# Swaps in a nanobody against 3-hydroxyacyl-ACP dehydratase

The target is 3-hydroxyacyl-ACP dehydratase from a Bacteroidota bacterium.

Target sequence: MKRISNPKINNEKMLIKGFYKIQKIRSHDSRISASIRLNPDHEVYKGHFPGQPVVPGVIQLQIVKEILEESLGQELHMGKVSSAKYLKIITPEKSGKLQITIDYQKTDEDAYKVNAIIGSGETIFTKVKMILK

Starting nanobody, numbered sequentially: QVQLQESGGGLVQAGGSLRLSCAKSGREIVVRYMGWFRQAPGKEREFVAAIKLLRGETNYADSVKGRFTILRDKGMNTAYLQMNSLEPEDTAVYYCAAAQVGLSSEGEVDFWGQGTQVTVSS

Folding the sequences together gives this model.
């Protein structure tokens, strides 16, 4: 089957790829610590929101998933989000560098129970509990 | 604290093939890229190939495209460089390299192997 150019099919992955850069990941036991830098010029901000860029909540969840994937060396799928607390908005100009802490536990069903915190310095922006499989 | 151990170097005739291996060990630092650089006598060390461990995306120097293939195992602890259609100008010490952020230049390398000699006779 000849592959015809179809950039729209991969658009979500490309948007997330250009959304941030991982600067460091460390893994000890079942805790991951990562630092990332947001791309303030990402296309998402044209729509979310014009004149006031804000990191969408769904992208924050995707970032947590991608950091865990990098650390475990396996691709995962989003399962149930048990809790997502968006305590403070994240703007790329003001909070361009983020620290992400992930505590995870593998369950009997080949899934991961994940608790994650997204912050910067002493500020906590988001707390997430979810299942990744 | 990451250690890289190369193997598979040696002497081969022009037109031949050789496969290099690099085993990664160590804990706590998440390596995301593995790859190879080489240094020919009297020349600067140059990029050869890199692979992103999670998804297997590859990048090659123009001089080796179509002849060399970089691969990794499923455990993401070993990278391989399959070198086909070898030429005398491929003679060099080949260094395994590992990195967290990216791997397209020497400045991005976080960890180096000791190097393994590849000699291509005419």
């Amino acid at each position: 089957m000849k592959r015809i150019s179809n950039p729209k099919i991969n658009n979500e992955k490309m948007l997330i790829k250009g959304f941030y850069k991982i600067q460091k990941i460390r893994s000890h036991d079942s805790r991951i610590s990562a630092s990332i830098r947001l791309n303030p010029d990402h296309e998402v901000y044209k729509g979310h929101f014009p004149g006031q860029p804000v990191v969408p909540g769904v992208i924050q969840l995707q970032i947590v998933k991608e950091i865990l994937e990098e650390s475990l060396g396996q691709e995962l799928h989003m399962g149930k989000v048990s809790s997502a607390k968006y305590l403070k908005i994240i703007t790329p100009e003001k909070s361009g560098k983020l620290q992400i802490t992930i505590d995870y536990q593998k369950t009997d069903e080949d899934a991961y129970k994940v608790n994650a915190i997204i912050g910067s310095g002493e500020t906590i922006f988001t707390k997430v509990k979810m299942i990744l499989k | 604290q990451v250690q890289l151990q190369e193997s598979g170097g040696g002497l081969v005739q022009a037109g031949g093939s050789l496969r290099l291996s690099c085993a990664k060990s160590g804990r706590e630092i998440v390596v995301r890229y593995m790859g190879w650089f080489r240094q020919a006598p009297g020349k600067e060390r140059e990029f050869v190939a890199a692979i992103k461990l999670l998804r297997g995306e590859t990048n090659y120097a123009d001089s080796v495209k179509g002849r060399f293939t970089i691969l990794r195992d499923k455990g993401m602890n070993t990278a391989y460089l399959q070198m086909n259609s070898l030429e005398p100008e491929d003679t060099a010490v080949y260094y395994c390299a590992a990195a967290q952020v990216g791997l397209s230049s020497e400045g991005e390398v976080d960890f180096w192997g000791q190097g393994t000699q590849v000699t291509v006779s005419s």

All structures and binding effects described here are computed rather than measured.

## p.Leu54Phe/p.Gln100Ile

Does p.Leu54Phe/p.Gln100Ile make the binder's association with the target less stable?

Yes, association is predicted to be far less stable, so the starting design stays. The binder's Leu54, in CDR2, rests against target Glu69, Glu70, Gly73 and Gln74, where a helix runs into a loop. Its Gln100, in CDR3, grazes a target strand. The variant cannot be placed reliably, leaving each swap's effect unknown.

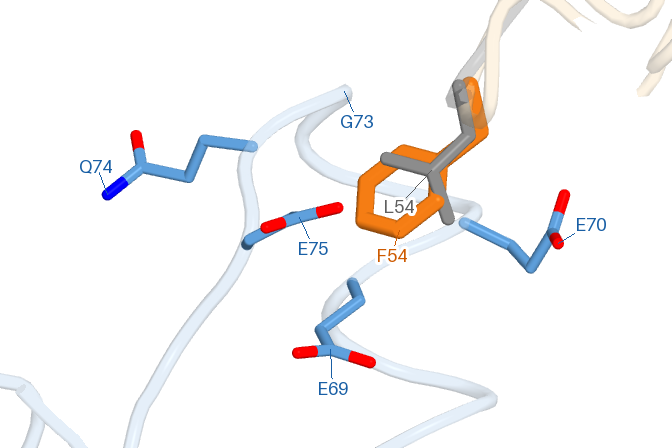
The p.Leu54Phe swap is overlaid on the earlier pose, with the old side chain gray, the new one orange and target residues, including Glu69, Glu70 and Gln74, blue. Each close-up shows one of several predicted models, with close polar atoms joined by dashes; the text follows the consensus of the predictions, so the two can differ.

## p.Leu54Val/p.Val101Arg

With p.Leu54Val/p.Val101Arg, does the binder hold on any differently?

Not really; the predicted hold is about the same, and neither swap is kept. The shorter Val54 still meets target Glu70 and Gly73 but gives up Glu69 and Gln74. In CDR3, the long Arg101 packs against target Gln23, which valine only brushes. The loss and gain may offset each other.

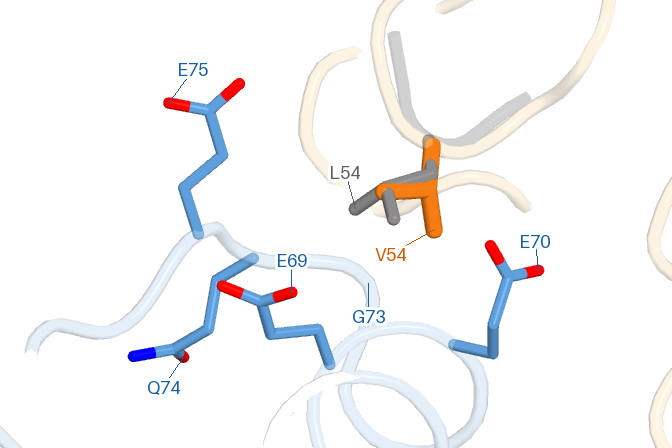
The p.Leu54Val swap appears with target Glu69, Glu70, Gly73 and Gln74.

## p.Glu28Met/p.Leu54Ile

Would you expect p.Glu28Met/p.Leu54Ile to loosen the binder's hold?

Yes, the modelled hold loosens greatly, and both swaps are dropped. In CDR1, binder Glu28 pairs its backbone with that of target Ser27 and hydrogen bonds to target His28. Methionine removes the polar carboxylate, while isoleucine at 54 branches closer to the backbone. Either could matter, but no dependable pose emerges.

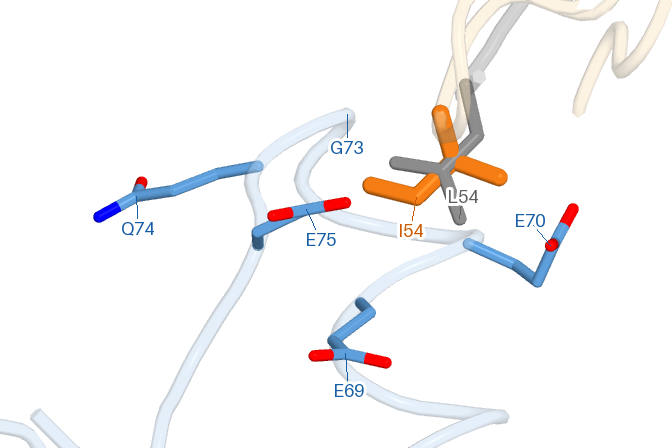
The p.Leu54Ile swap appears with target Glu69, Glu70, Gly73 and Gln74.

## p.Val30Asp/p.Arg55Tyr

How would p.Val30Asp/p.Arg55Tyr change the interaction?

It is predicted to weaken it sharply, so the starting design stands. Binder Val30 nestles against target Ile25 and Ser71, with a backbone hydrogen bond to Ile25. Binder Arg55, though near the positive target Lys13, forms salt bridges with target Glu69 and Glu75. The new pose is uncertain, but putting a charge beside isoleucine and removing those bridges could both be costly.

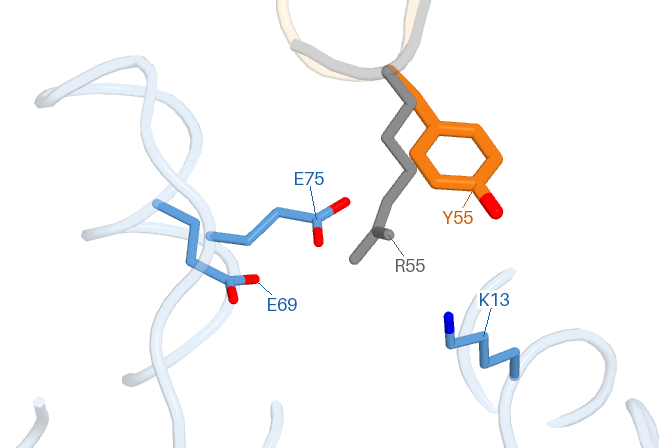
The p.Arg55Tyr swap is overlaid on the earlier pose beside target Lys13, Glu69 and Glu75.

## p.Glu28Leu/p.Lys52His

How would you characterise the impact of p.Glu28Leu/p.Lys52His on the bound state?

The computed bound state is strongly destabilised, and the pair is discarded. Leucine's side chain cannot hydrogen bond to target His28. Histidine, shorter and mostly neutral, is unlikely to preserve the salt bridge from binder Lys52 to target Glu70. Without a trustworthy pose, both explanations are inferences.

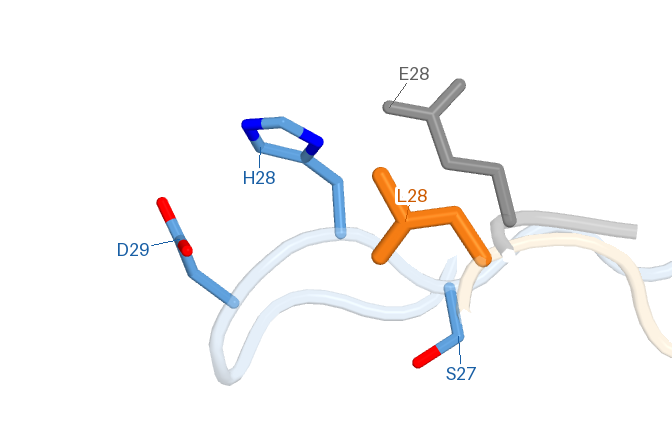
The p.Glu28Leu swap is overlaid on the earlier pose beside target Ser27, His28 and Asp29.

## p.Val30Thr/p.Arg55Ala

Is p.Val30Thr/p.Arg55Ala positive, negative or null for affinity?

The prediction is strongly negative, so neither swap stays. Threonine keeps valine's shape but brings a hydroxyl toward the nonpolar target Ile25. Alanine has no charge to offer target Glu69 and Glu75. Either may contribute, though the variant's placement is unresolved.

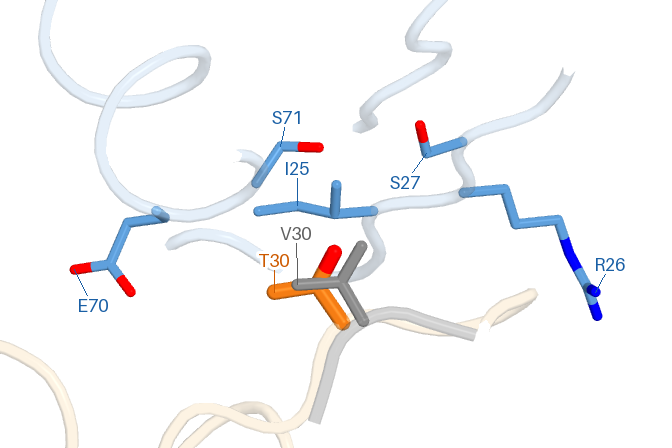
The p.Val30Thr swap appears with target Ile25, Ser27 and Ser71.

## p.Leu54Met/p.Arg55Phe

Does p.Leu54Met/p.Arg55Phe make the association less stable?

Yes, predicted stability falls, and the starting design remains the best design so far. Methionine is a more flexible substitute for leucine at the end of the target helix, and phenylalanine cannot reproduce arginine's salt bridges. Lost charge is a plausible cause, but there is no clear pose to check.

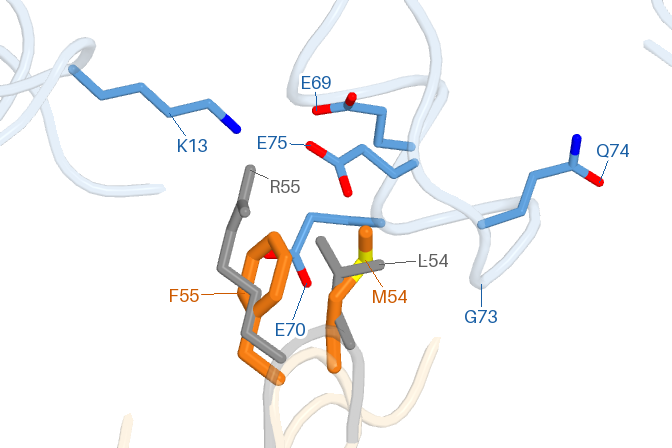
The p.Leu54Met/p.Arg55Phe swaps appear with target Lys13, Glu69, Glu70 and Glu75.

## p.Glu28Asp/p.Arg32Lys

If we swap in p.Glu28Asp/p.Arg32Lys, does the binder hold on differently?

Yes, it is predicted to lose much of its hold, and the pair is set aside. Both swaps preserve charge but shorten reach. Binder Arg32, in CDR1, lies against target Ile22 and forms a salt bridge with target Glu70, a double role that lysine may fill poorly. With the pose in doubt, Asp28's part cannot be separated out.

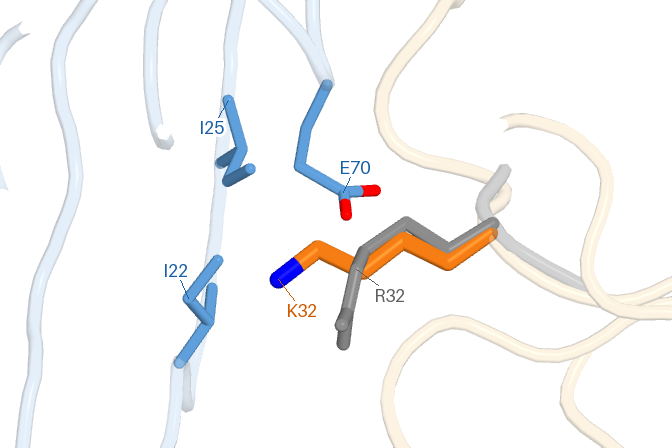
The p.Arg32Lys swap is overlaid on the earlier pose beside target Ile22, Ile25 and Glu70.

## p.Val30Tyr/p.Arg32Trp

Would you expect p.Val30Tyr/p.Arg32Trp to loosen the hold?

Yes, the computed hold is far looser, so both are dropped. Tyrosine may crowd the spot where valine meets target Ile25 and Ser71, while tryptophan cannot form arginine's salt bridge to target Glu70. No convincing bound arrangement is found.

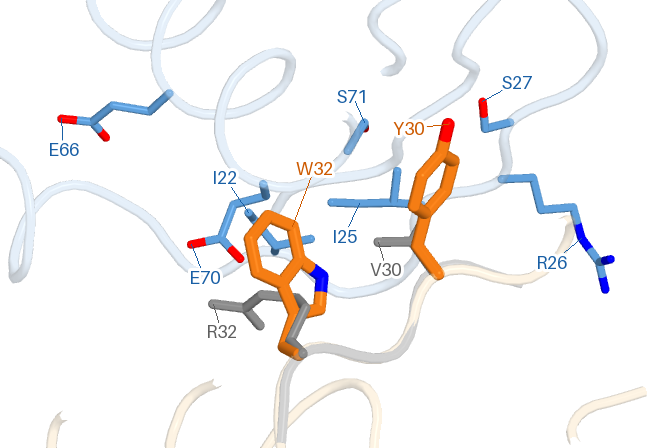
The p.Val30Tyr/p.Arg32Trp swaps are overlaid on the earlier pose beside target Ile22, Ile25, Glu70 and Ser71.

## p.Gln100Trp/p.Val101Ser

How would p.Gln100Trp/p.Val101Ser change the interaction?

It is expected to weaken it, and neither swap is kept. The original CDR3 residues only skim the target strand from Ile22 to Ile25. Tryptophan adds bulk and serine adds polarity, but such light contacts and an uncertain new pose do not explain the loss.

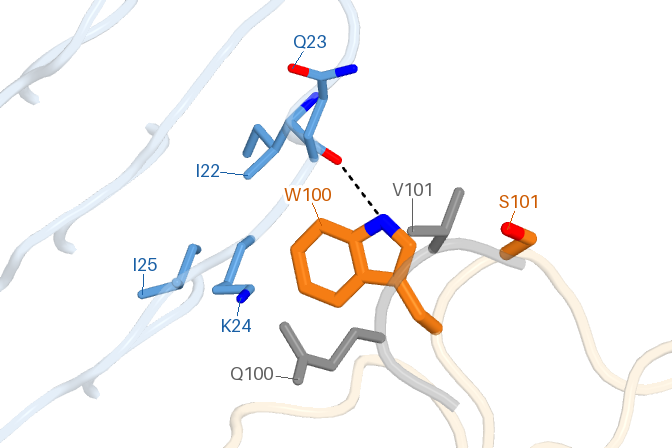
The p.Gln100Trp/p.Val101Ser swaps appear with target Ile22, Gln23, Lys24 and Ile25.

## p.Ile29Asn/p.Arg32Asn

What does p.Ile29Asn/p.Arg32Asn do to the bound state?

It greatly destabilises the modelled complex, so the starting design stays. Binder Ile29 makes only glancing contact with target Ile25 and Arg26, though it might help shape CDR1. The short, neutral Asn32 cannot replace arginine's salt bridge to target Glu70. The pose is too uncertain to distinguish these possibilities.

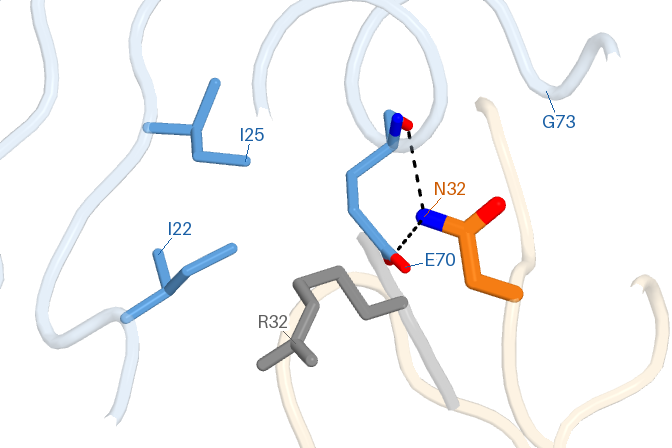
The p.Arg32Asn swap appears with target Ile22, Ile25, Glu70 and Gly73.

## p.Arg32Lys/p.Arg55Lys

Would you rate p.Arg32Lys/p.Arg55Lys positive, negative or null for affinity?

It is predicted to be strongly negative and is not carried forward. Both positive charges survive, yet no reliable pose does. Arginine's longer reach and flat, hydrogen-bonding tip may therefore matter at one or both sites facing target Glu69, Glu70 and Glu75.

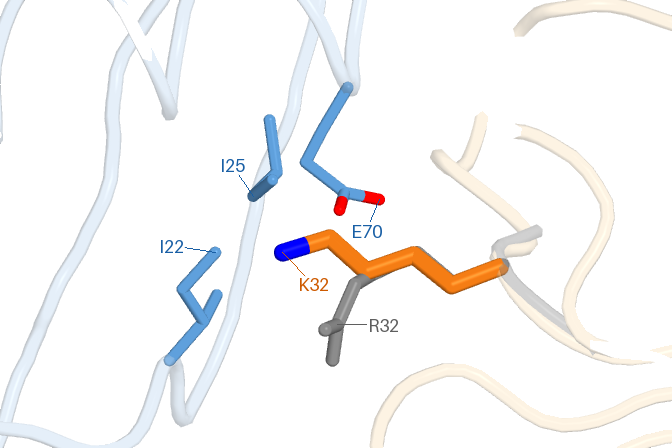
The p.Arg32Lys swap is overlaid on the earlier pose beside target Ile22, Ile25 and Glu70.

## p.Val30Glu/p.Arg32Lys

Does p.Val30Glu/p.Arg32Lys make the association less stable?

Yes, it is computed to be far less stable, leaving the starting design in place. Glutamate puts a charge where valine packs against target Ile25, and lysine may fit target Ile22 and Glu70 less well than arginine. The variant's actual contacts are unresolved.

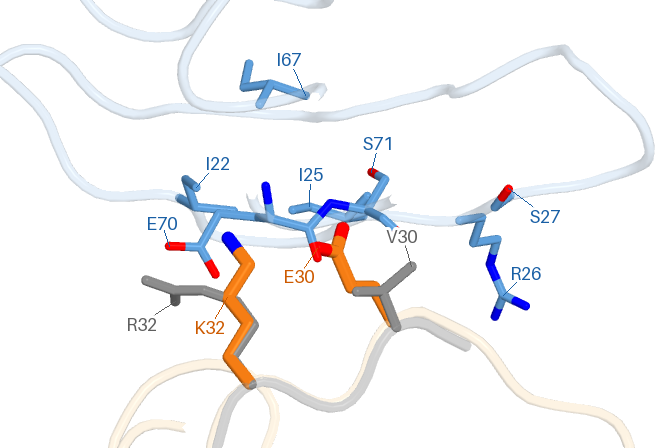
The p.Val30Glu/p.Arg32Lys swaps are overlaid on the earlier pose beside target Ile22, Ile25, Glu70 and Ser71.

## p.Glu28Ser/p.Val101Ala

With p.Glu28Ser/p.Val101Ala, does the binder hold on any differently?

Yes, it is predicted to hold on far better, making this the best design so far. Binder Ser28 keeps the backbone bond to target Ser27 but loses the hydrogen bond to target His28. Binder Ala101 brushes target Ile22 and Gln23, as valine does, and now Lys21 too. These contacts do not explain so large a gain. Smaller side chains may let the loops settle more easily against the strand, but neither swap can be credited alone.

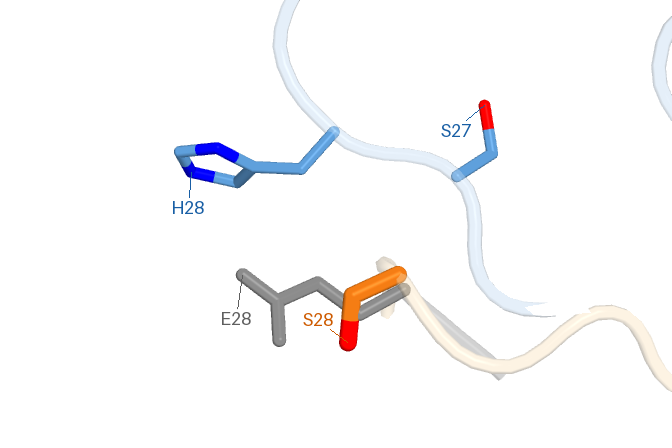
The p.Glu28Ser swap appears with target Ser27 and His28.

## p.Ser28Asp/p.Lys52Arg

Would you expect p.Ser28Asp/p.Lys52Arg to loosen this new binder's hold?

No, the predicted hold tightens, and both swaps join Ala101 in the best design so far. Binder Asp28 retains the backbone bond to target Ser27 and restores a hydrogen bond to target His28, using a shorter side chain than the original glutamate. Binder Arg52 maintains the salt bridge to target Glu70 and offers more hydrogen bond donors than lysine. Either could account for the gain.

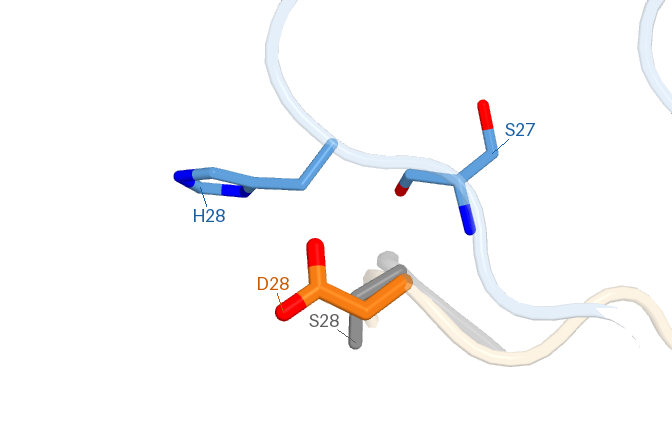
The p.Ser28Asp swap appears with target Ser27 and His28.

## p.Leu54Phe/p.Ser104Glu

How would p.Leu54Phe/p.Ser104Glu change the interaction?

It is predicted to strengthen it, and both swaps are kept. The broad ring of binder Phe54 covers leucine's four target partners and extends to Glu75. Position 104, in CDR3, makes no lasting target contact as serine or glutamate, although binder Ala101 now packs against target Gln23. The added packing plausibly helps. Phe54 fares far worse alongside Ile100 in the starting background, which suggests that its accompanying residues matter.

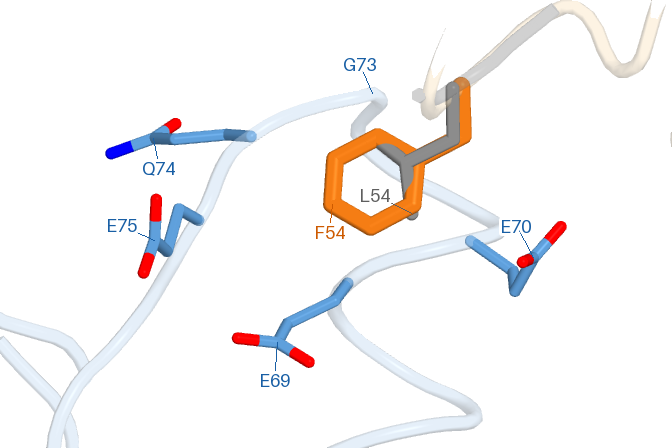
The p.Leu54Phe swap appears with target Glu69, Glu70, Gly73, Gln74 and Glu75.

## p.Glu28Asp/p.Lys52Arg/p.Leu54Phe/p.Val101Ala/p.Ser104Glu

Which design comes out best overall?

The one combining these five swaps has a confidently modelled interface and is predicted to bind far better than the start.

Its sequence: QVQLQESGGGLVQAGGSLRLSCAKSGRDIVVRYMGWFRQAPGKEREFVAAIRLFRGETNYADSVKGRFTILRDKGMNTAYLQMNSLEPEDTAVYYCAAAQAGLESEGEVDFWGQGTQVTVSS

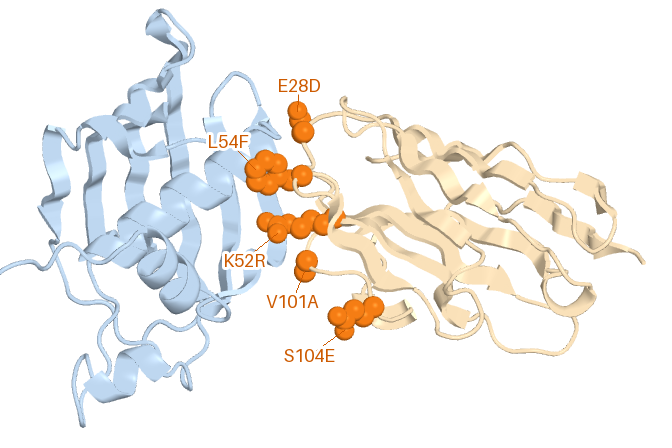
The final complex shows the target in pale blue and the binder in pale orange, with side chains that differ from the start as orange spheres.

What does this target want from a binder?

Along the target strand, the predictions favor backbone pairing by binder positions 28 and 30. A short polar residue suits 28, where aspartate in the final complex bonds to target His28 and forms a salt bridge with target Arg26. Compact, nonpolar valine suits 30. In CDR3, the small Ala101 packs against target Gln23, Gln100 rests on target Lys24, and Glu108 pairs with target Lys21.

At the target's acidic helix and loop, the predictions favor arginines: binder Arg32 and Arg52 for target Glu70, and binder Arg55 for target Glu75. Beside them, a broad hydrophobic side chain at 54 covers the helix end, and framework Met76 meets target Gly73.

The predictions argue against polar or bulky residues at 30, hydrophobic ones at 28, and replacing Arg32 or Arg55, even with lysine. Because every design changes two residues, these cautions rest on recurring patterns rather than isolated effects.